Engineer: The target is a bacterial cyclase: MPTIFLQHRVADYESWRPAYDEDVERRSAAGLSEIGVFRKTGDENLVLLVWGAENVESFQAMLNSEDLKHKMQEAGVVSEPEIWIGEGL

The starting nanobody, numbered sequentially along its chain, is: QVQLQESGGGLVQPGGSLRLSCAASGSISKFYVMGWYRQAPGKQRELVAAIFSDGSTTYADSVKGRFTISRDNAKNTVYLQMNSLKPEDTAVYYCTATESGTTDQYWGQGTQVTVSS

In silico complex, binder last:
Amino acid sequence: MPTIFLQHRVADYESWRPAYDEDVERRSAAGLSEIGVFRKTGDENLVLLVWGAENVESFQAMLNSEDLKHKMQEAGVVSEPEIWIGEGL
Amino acid sequence: QVQLQESGGGLVQPGGSLRLSCAASGSISKFYVMGWYRQAPGKQRELVAAIFSDGSTTYADSVKGRFTISRDNAKNTVYLQMNSLKPEDTAVYYCTATESGTTDQYWGQGTQVTVSS
């Protein structure tokens, strides 16, 4: 099962987190399961999201949707995501 | 190092208008996004409006149709036009900007907006 690491900056974690939590159905529909949500020590608005993915294609389709782009903007995401995808060995 | 300076806050009656300005100490063309957050006493800071480098905008539901964000690259300034102001809009308004690439964030000092009879 591929693992997705997605890092982005949010303007304010406390206002972003509820919007992220509310959007769980989109992630579930894309075959994503949450492994973890991390805040960088010393840089509290830099967030790393870690998901298990049933397939990468469904993740990429979700990521490229205009609806998600709008939702992320409304939630206060303020950087382009940096994405790393790999498989456990 | 970029500095952001807000101006245009003040006291206004309900239904009134204010225009906030956020002047940057350097070119704003390097920013992925600039925007406005607000914080009322006893509440969490919340997004009000943002304008992205591709020209797209986003607004909090509570301000849609009343507030308009815009930018003037020649003046290195972002504006927030606030119309039909309500007492619930009372807050300190902060300008923020995030650089492309580095994702360095900048915040202004804040400007007080008070909507009261």

Analyst: All structures and binding outcomes here are computed estimates, and none has been measured.

Engineer: The first variant combines Y32W in CDR1 with F52Q in CDR2. Y32 lies against the target's V78, S79 and E80, and F52 against its Q73. What happens?

Analyst: It is predicted to bind much more weakly than the starting design, our reference. No reliable bound arrangement emerges, and the two mutations' effects cannot be separated.

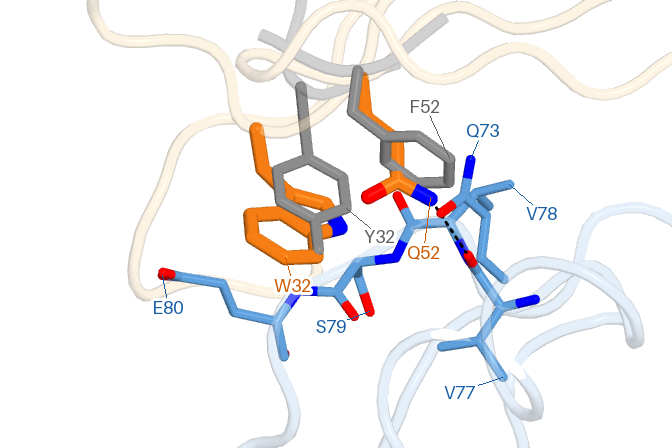
Y32W and F52Q near target Q73 and V77 to E80, with old side chains gray, new ones orange and target residues blue. These views use one predicted model apiece and draw its polar contacts as dashes; some don't hold up in repeat predictions, and the text doesn't count them.

Engineer: What about F52W with T98P? T98, in CDR3, rests on the target's V78.

Analyst: Again, predicted binding is far weaker, with no dependable placement. Tryptophan might crowd Q73, or proline might distort CDR3.

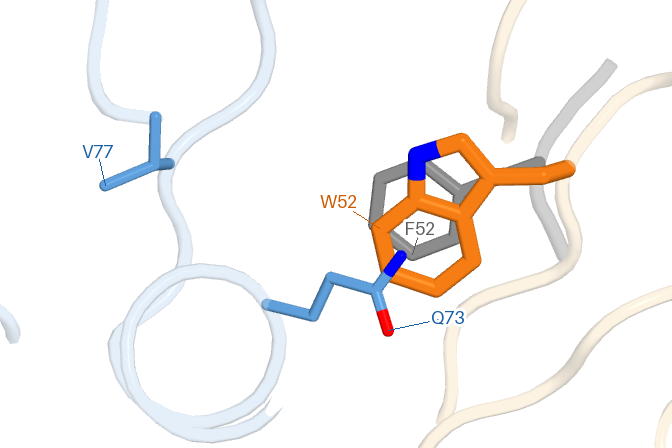
F52W near target Q73 and V77, overlaid on the reference pose.

Engineer: And F52L alone, opposite Q73?

Analyst: That variant is predicted to bind much more weakly. Its position is uncertain, but the loss suggests that hydrophobicity cannot substitute for the flat ring.

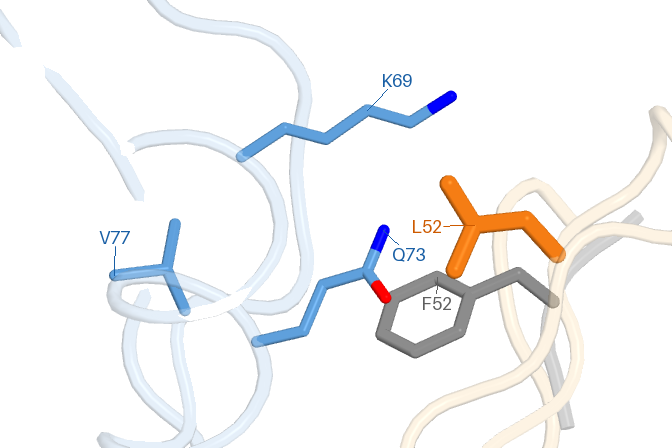
F52L near target K69, Q73 and V77.

Engineer: How does Y32I fare on the target's V78 to E80 loop?

Analyst: Predicted binding falls sharply, and the docking is unresolved. Branched isoleucine probably cannot cover the loop as tyrosine does.

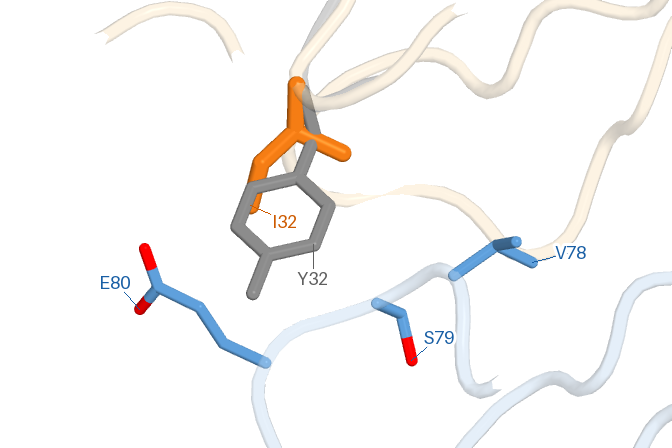
Y32I near target V78, S79 and E80, overlaid on the reference pose.

Engineer: Y32K puts a positive charge where tyrosine meets the acidic E80. Does that help?

Analyst: It is predicted to bind far more weakly. No trustworthy structure supports a salt bridge, and charge apparently does not compensate for the missing ring.

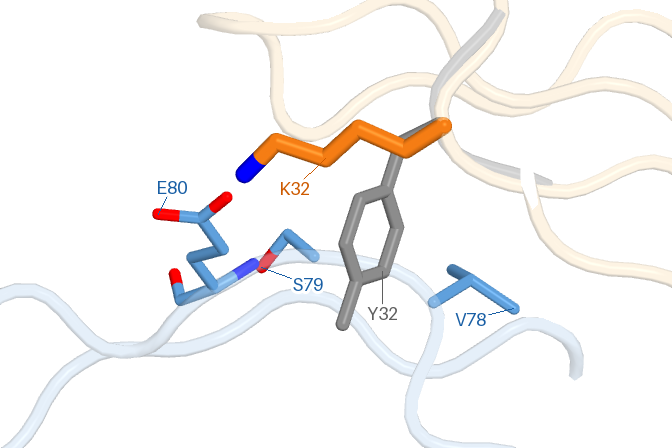
Y32K near target V78, S79 and E80, overlaid on the reference pose.

Engineer: What if F52R replaces the ring on Q73?

Analyst: Predicted binding is weaker, though the drop is smaller than with leucine. Arginine's planar tip might partly mimic a ring, but the placement is too uncertain to tell.

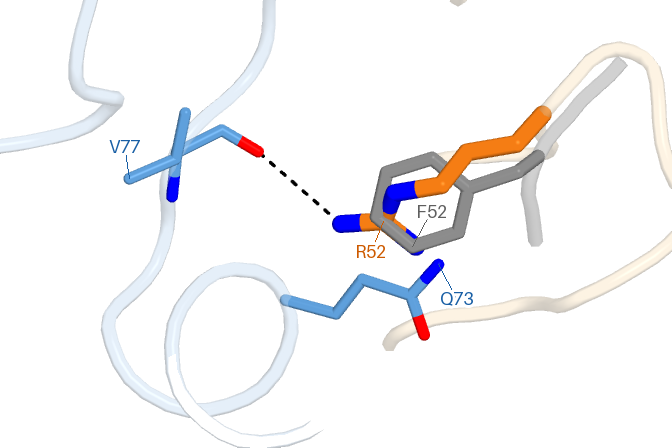
F52R near target Q73 and V77.

Engineer: Next come D54R and T98Y. D54, in CDR2, forms a salt bridge with the target's K69, while T98 contacts V78.

Analyst: The pair is predicted to bind much more weakly, without a convincing complex. Arginine could repel K69, and tyrosine could be too bulky beside V78.

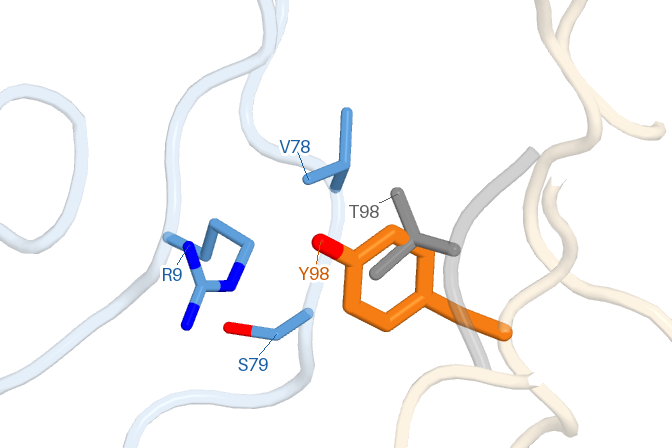
T98Y near target R9, V78 and S79.

Engineer: V33 in CDR1 also sits against V78. What does V33T do?

Analyst: It is predicted to bind more tightly and becomes the reference. Threonine keeps the packing and adds a hydrogen bond to V78's backbone, plausibly because it combines valine's shape with a hydroxyl.

The nanobody also shifts, which may contribute. Its T98 and G101 gain hydrogen bonds to V78's backbone and to E80, respectively. Its framework L47 moves from target E74 to A11, and its T103 loses some contact with R9.

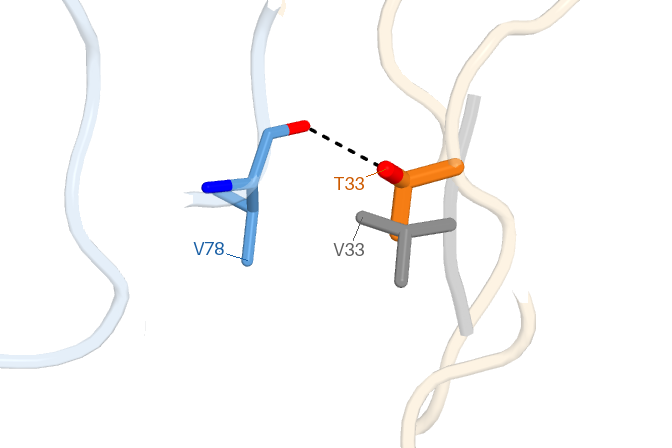
V33T beside target V78.

Engineer: With T33 in place, what about F52Y and S56Y in CDR2? F52 rests on Q73, and S56 only grazes the target's H70 and Q73.

Analyst: This variant is predicted to bind more tightly, so both mutations carry forward. Y52 stays on Q73 and hydrogen-bonds to V77's backbone. Y56 spreads over H70, Q73 and E74 on the target's helix, hydrogen-bonding to E74. Rings tipped with hydroxyls seem to suit this polar surface, though neither mutation can be credited alone.

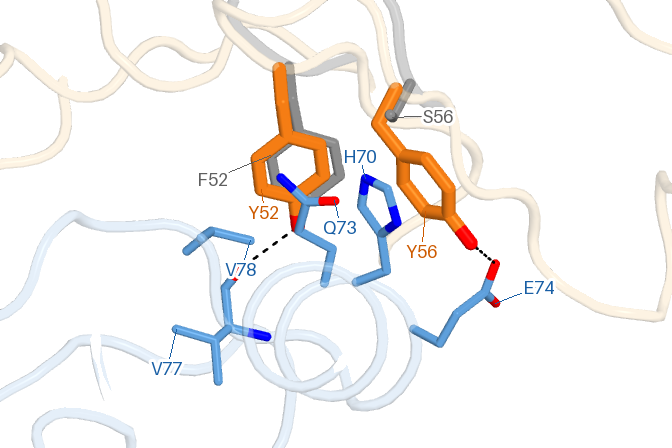
F52Y and S56Y near target H70, Q73, E74, V77 and V78.

Engineer: Y32 still covers V78 to E80. How does Y32H compare?

Analyst: It is predicted to bind far more weakly than the new reference, with no clear docking. Histidine is aromatic, but perhaps too small or polar here.

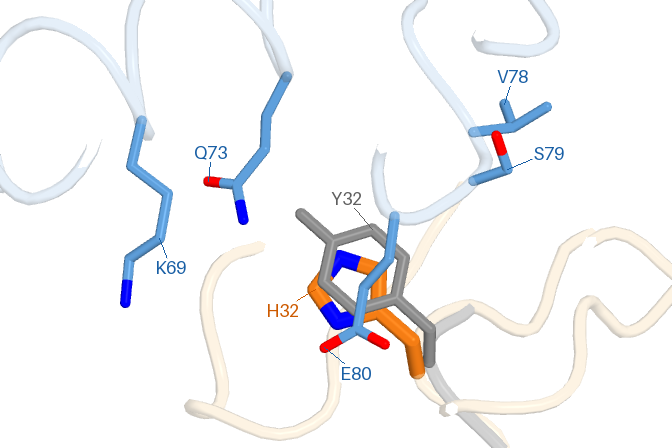
Y32H near target K69, Q73 and V78 to E80, overlaid on the reference pose.

Engineer: Now take T98V and G101R in CDR3. T98 packs against V78 and bonds to its backbone, while G101's backbone bonds to E80.

Analyst: Together they give much weaker predicted binding. V98 contacts V78 and S79 but lacks the hydroxyl, and R101 merely brushes the target's E82. Both hydrogen bonds disappear, and the binder's T103 loses contacts with Q7, H8 and E82. Either mutation could have unsettled the loop.

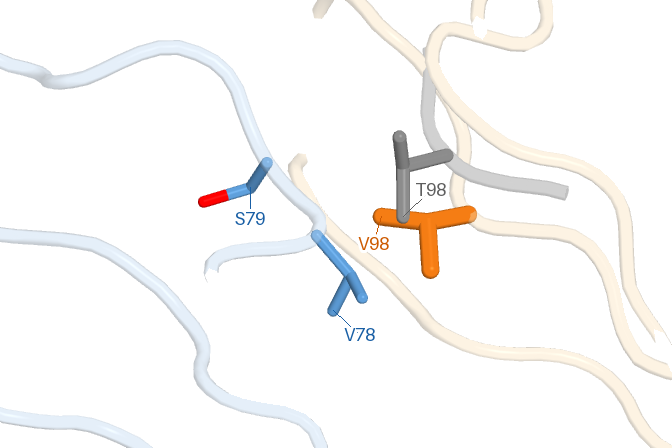
T98V near target V78 and S79.

Engineer: And Y52N, where tyrosine contacts Q73 and bonds to V77's backbone?

Analyst: Predicted binding weakens greatly. Asparagine hardly reaches Q73, the V77 bond is gone, and the binder's Y56 loses its bond to E74. The ring probably helps seat CDR2 as a whole.

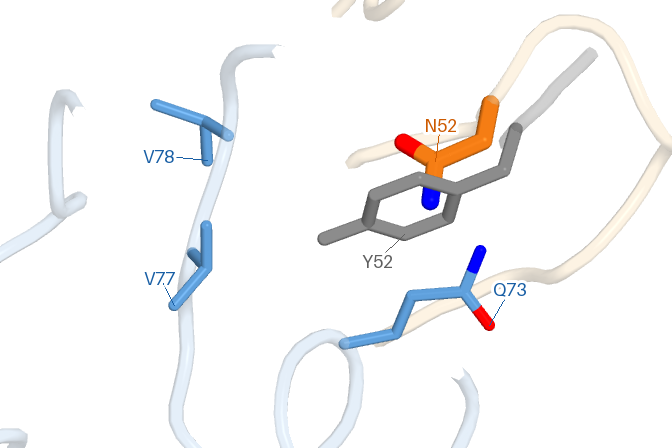
Y52N near target Q73, V77 and V78.

Engineer: What about D54W with T103R? D54 pairs with K69 but lies near the target's like-charged E66. T103 contacts Q7, H8, L46, S79 and E82, with backbone bonds to R9 and E82.

Analyst: It is predicted to bind much more weakly, and no credible arrangement appears. Tryptophan cannot form the salt bridge, and arginine may crowd the target or repel R9.

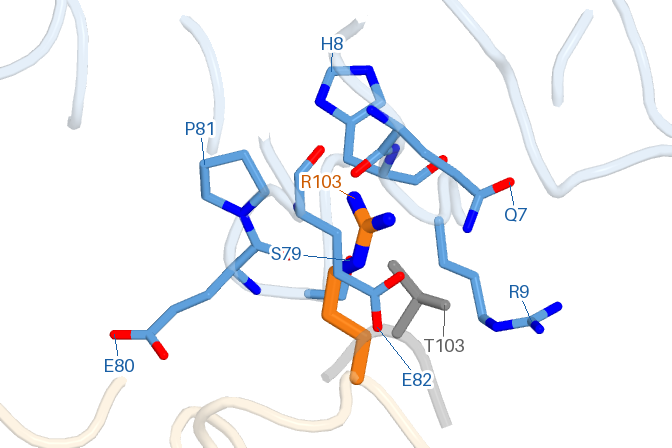
T103R near target Q7 to R9 and S79 to E82, overlaid on the reference pose.

Engineer: Y32W returns, this time alone. What happens when it replaces the tyrosine on V78 to E80?

Analyst: The variant is predicted to bind more tightly and takes over as the reference. W32 extends its coverage to V77 and P81, which likely outweighs T103's lost contacts with Q7, H8 and E82. The first variant's loss may therefore reflect F52Q, although the surrounding sequence has changed too.

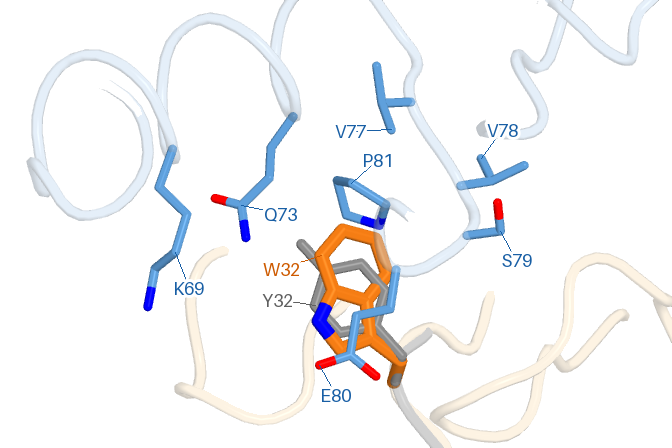
Y32W near target K69, Q73 and V77 to P81.

Engineer: How about Y56P with Q105E? Y56 covers H70, Q73 and E74 and bonds to E74. Q105, in CDR3, lies against the target's R9.

Analyst: Much weaker binding is predicted. P56 retains only Q73, while E105 touches R9 without gaining a salt bridge. Losing the tyrosine's coverage is a plausible cause, but is not isolated.

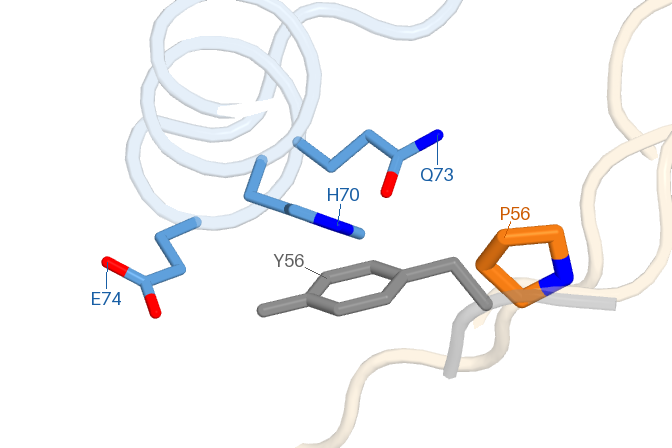
Y56P near target H70, Q73 and E74.

Engineer: And T58H with S100G? T58, in CDR2, contacts Q73 and E74, while S100, in CDR3, just skims E80.

Analyst: This variant is predicted to bind far more weakly. H58 only grazes Q73, E74 and G76, G100 stays marginal, and W32 loses V77 and P81. Histidine may fit the helix poorly, or glycine may loosen CDR3.

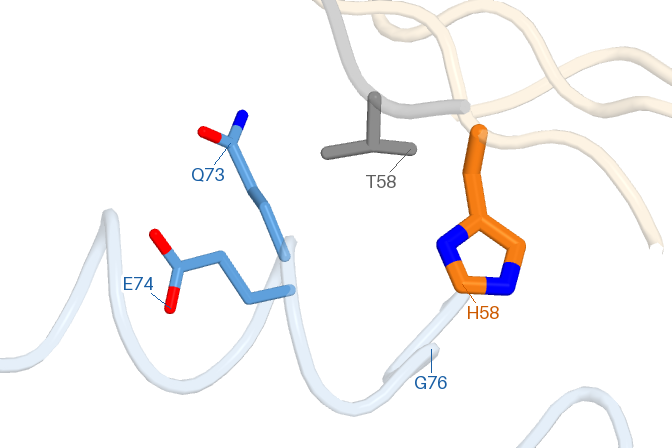
T58H near target Q73, E74 and G76.

Engineer: Which design comes out best overall?

Analyst: The one carrying Y32W, V33T, F52Y and S56Y. It has a confidently modelled interface and is predicted to bind much more tightly than the start: QVQLQESGGGLVQPGGSLRLSCAASGSISKFWTMGWYRQAPGKQRELVAAIYSDGYTTYADSVKGRFTISRDNAKNTVYLQMNSLKPEDTAVYYCTATESGTTDQYWGQGTQVTVSS

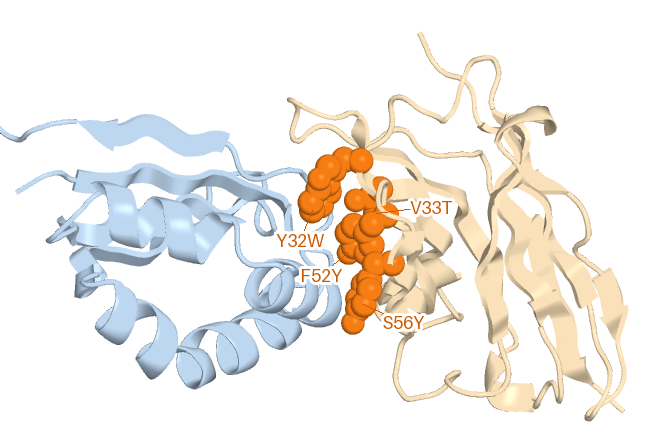
The final complex, with the target pale blue, the binder pale orange and changed side chains as orange spheres.

Engineer: So what does this target want from a binder?

Analyst: The predictions favor a large aromatic at binder position 32, preferably tryptophan, across the target's V77 to P81 loop. Beside it, they favor threonine at 33, although its V78 hydrogen bond is absent from the final model. Against the target's helix, they favor tyrosines at 52 and 56, which supply both packing and hydrogen bonds.

The favored design also keeps D54 paired with K69, T58 on the helix, and T98, G101 and T103 hydrogen-bonded to V78, E80 and R9, respectively. These five were only changed in pairs of mutations, so their individual importance is less certain.

The predictions argue against isoleucine, lysine or histidine at 32, and leucine, arginine or asparagine at 52. More tentatively, they discourage proline at 56 or 98 and bulky replacements for the small CDR3 contact residues.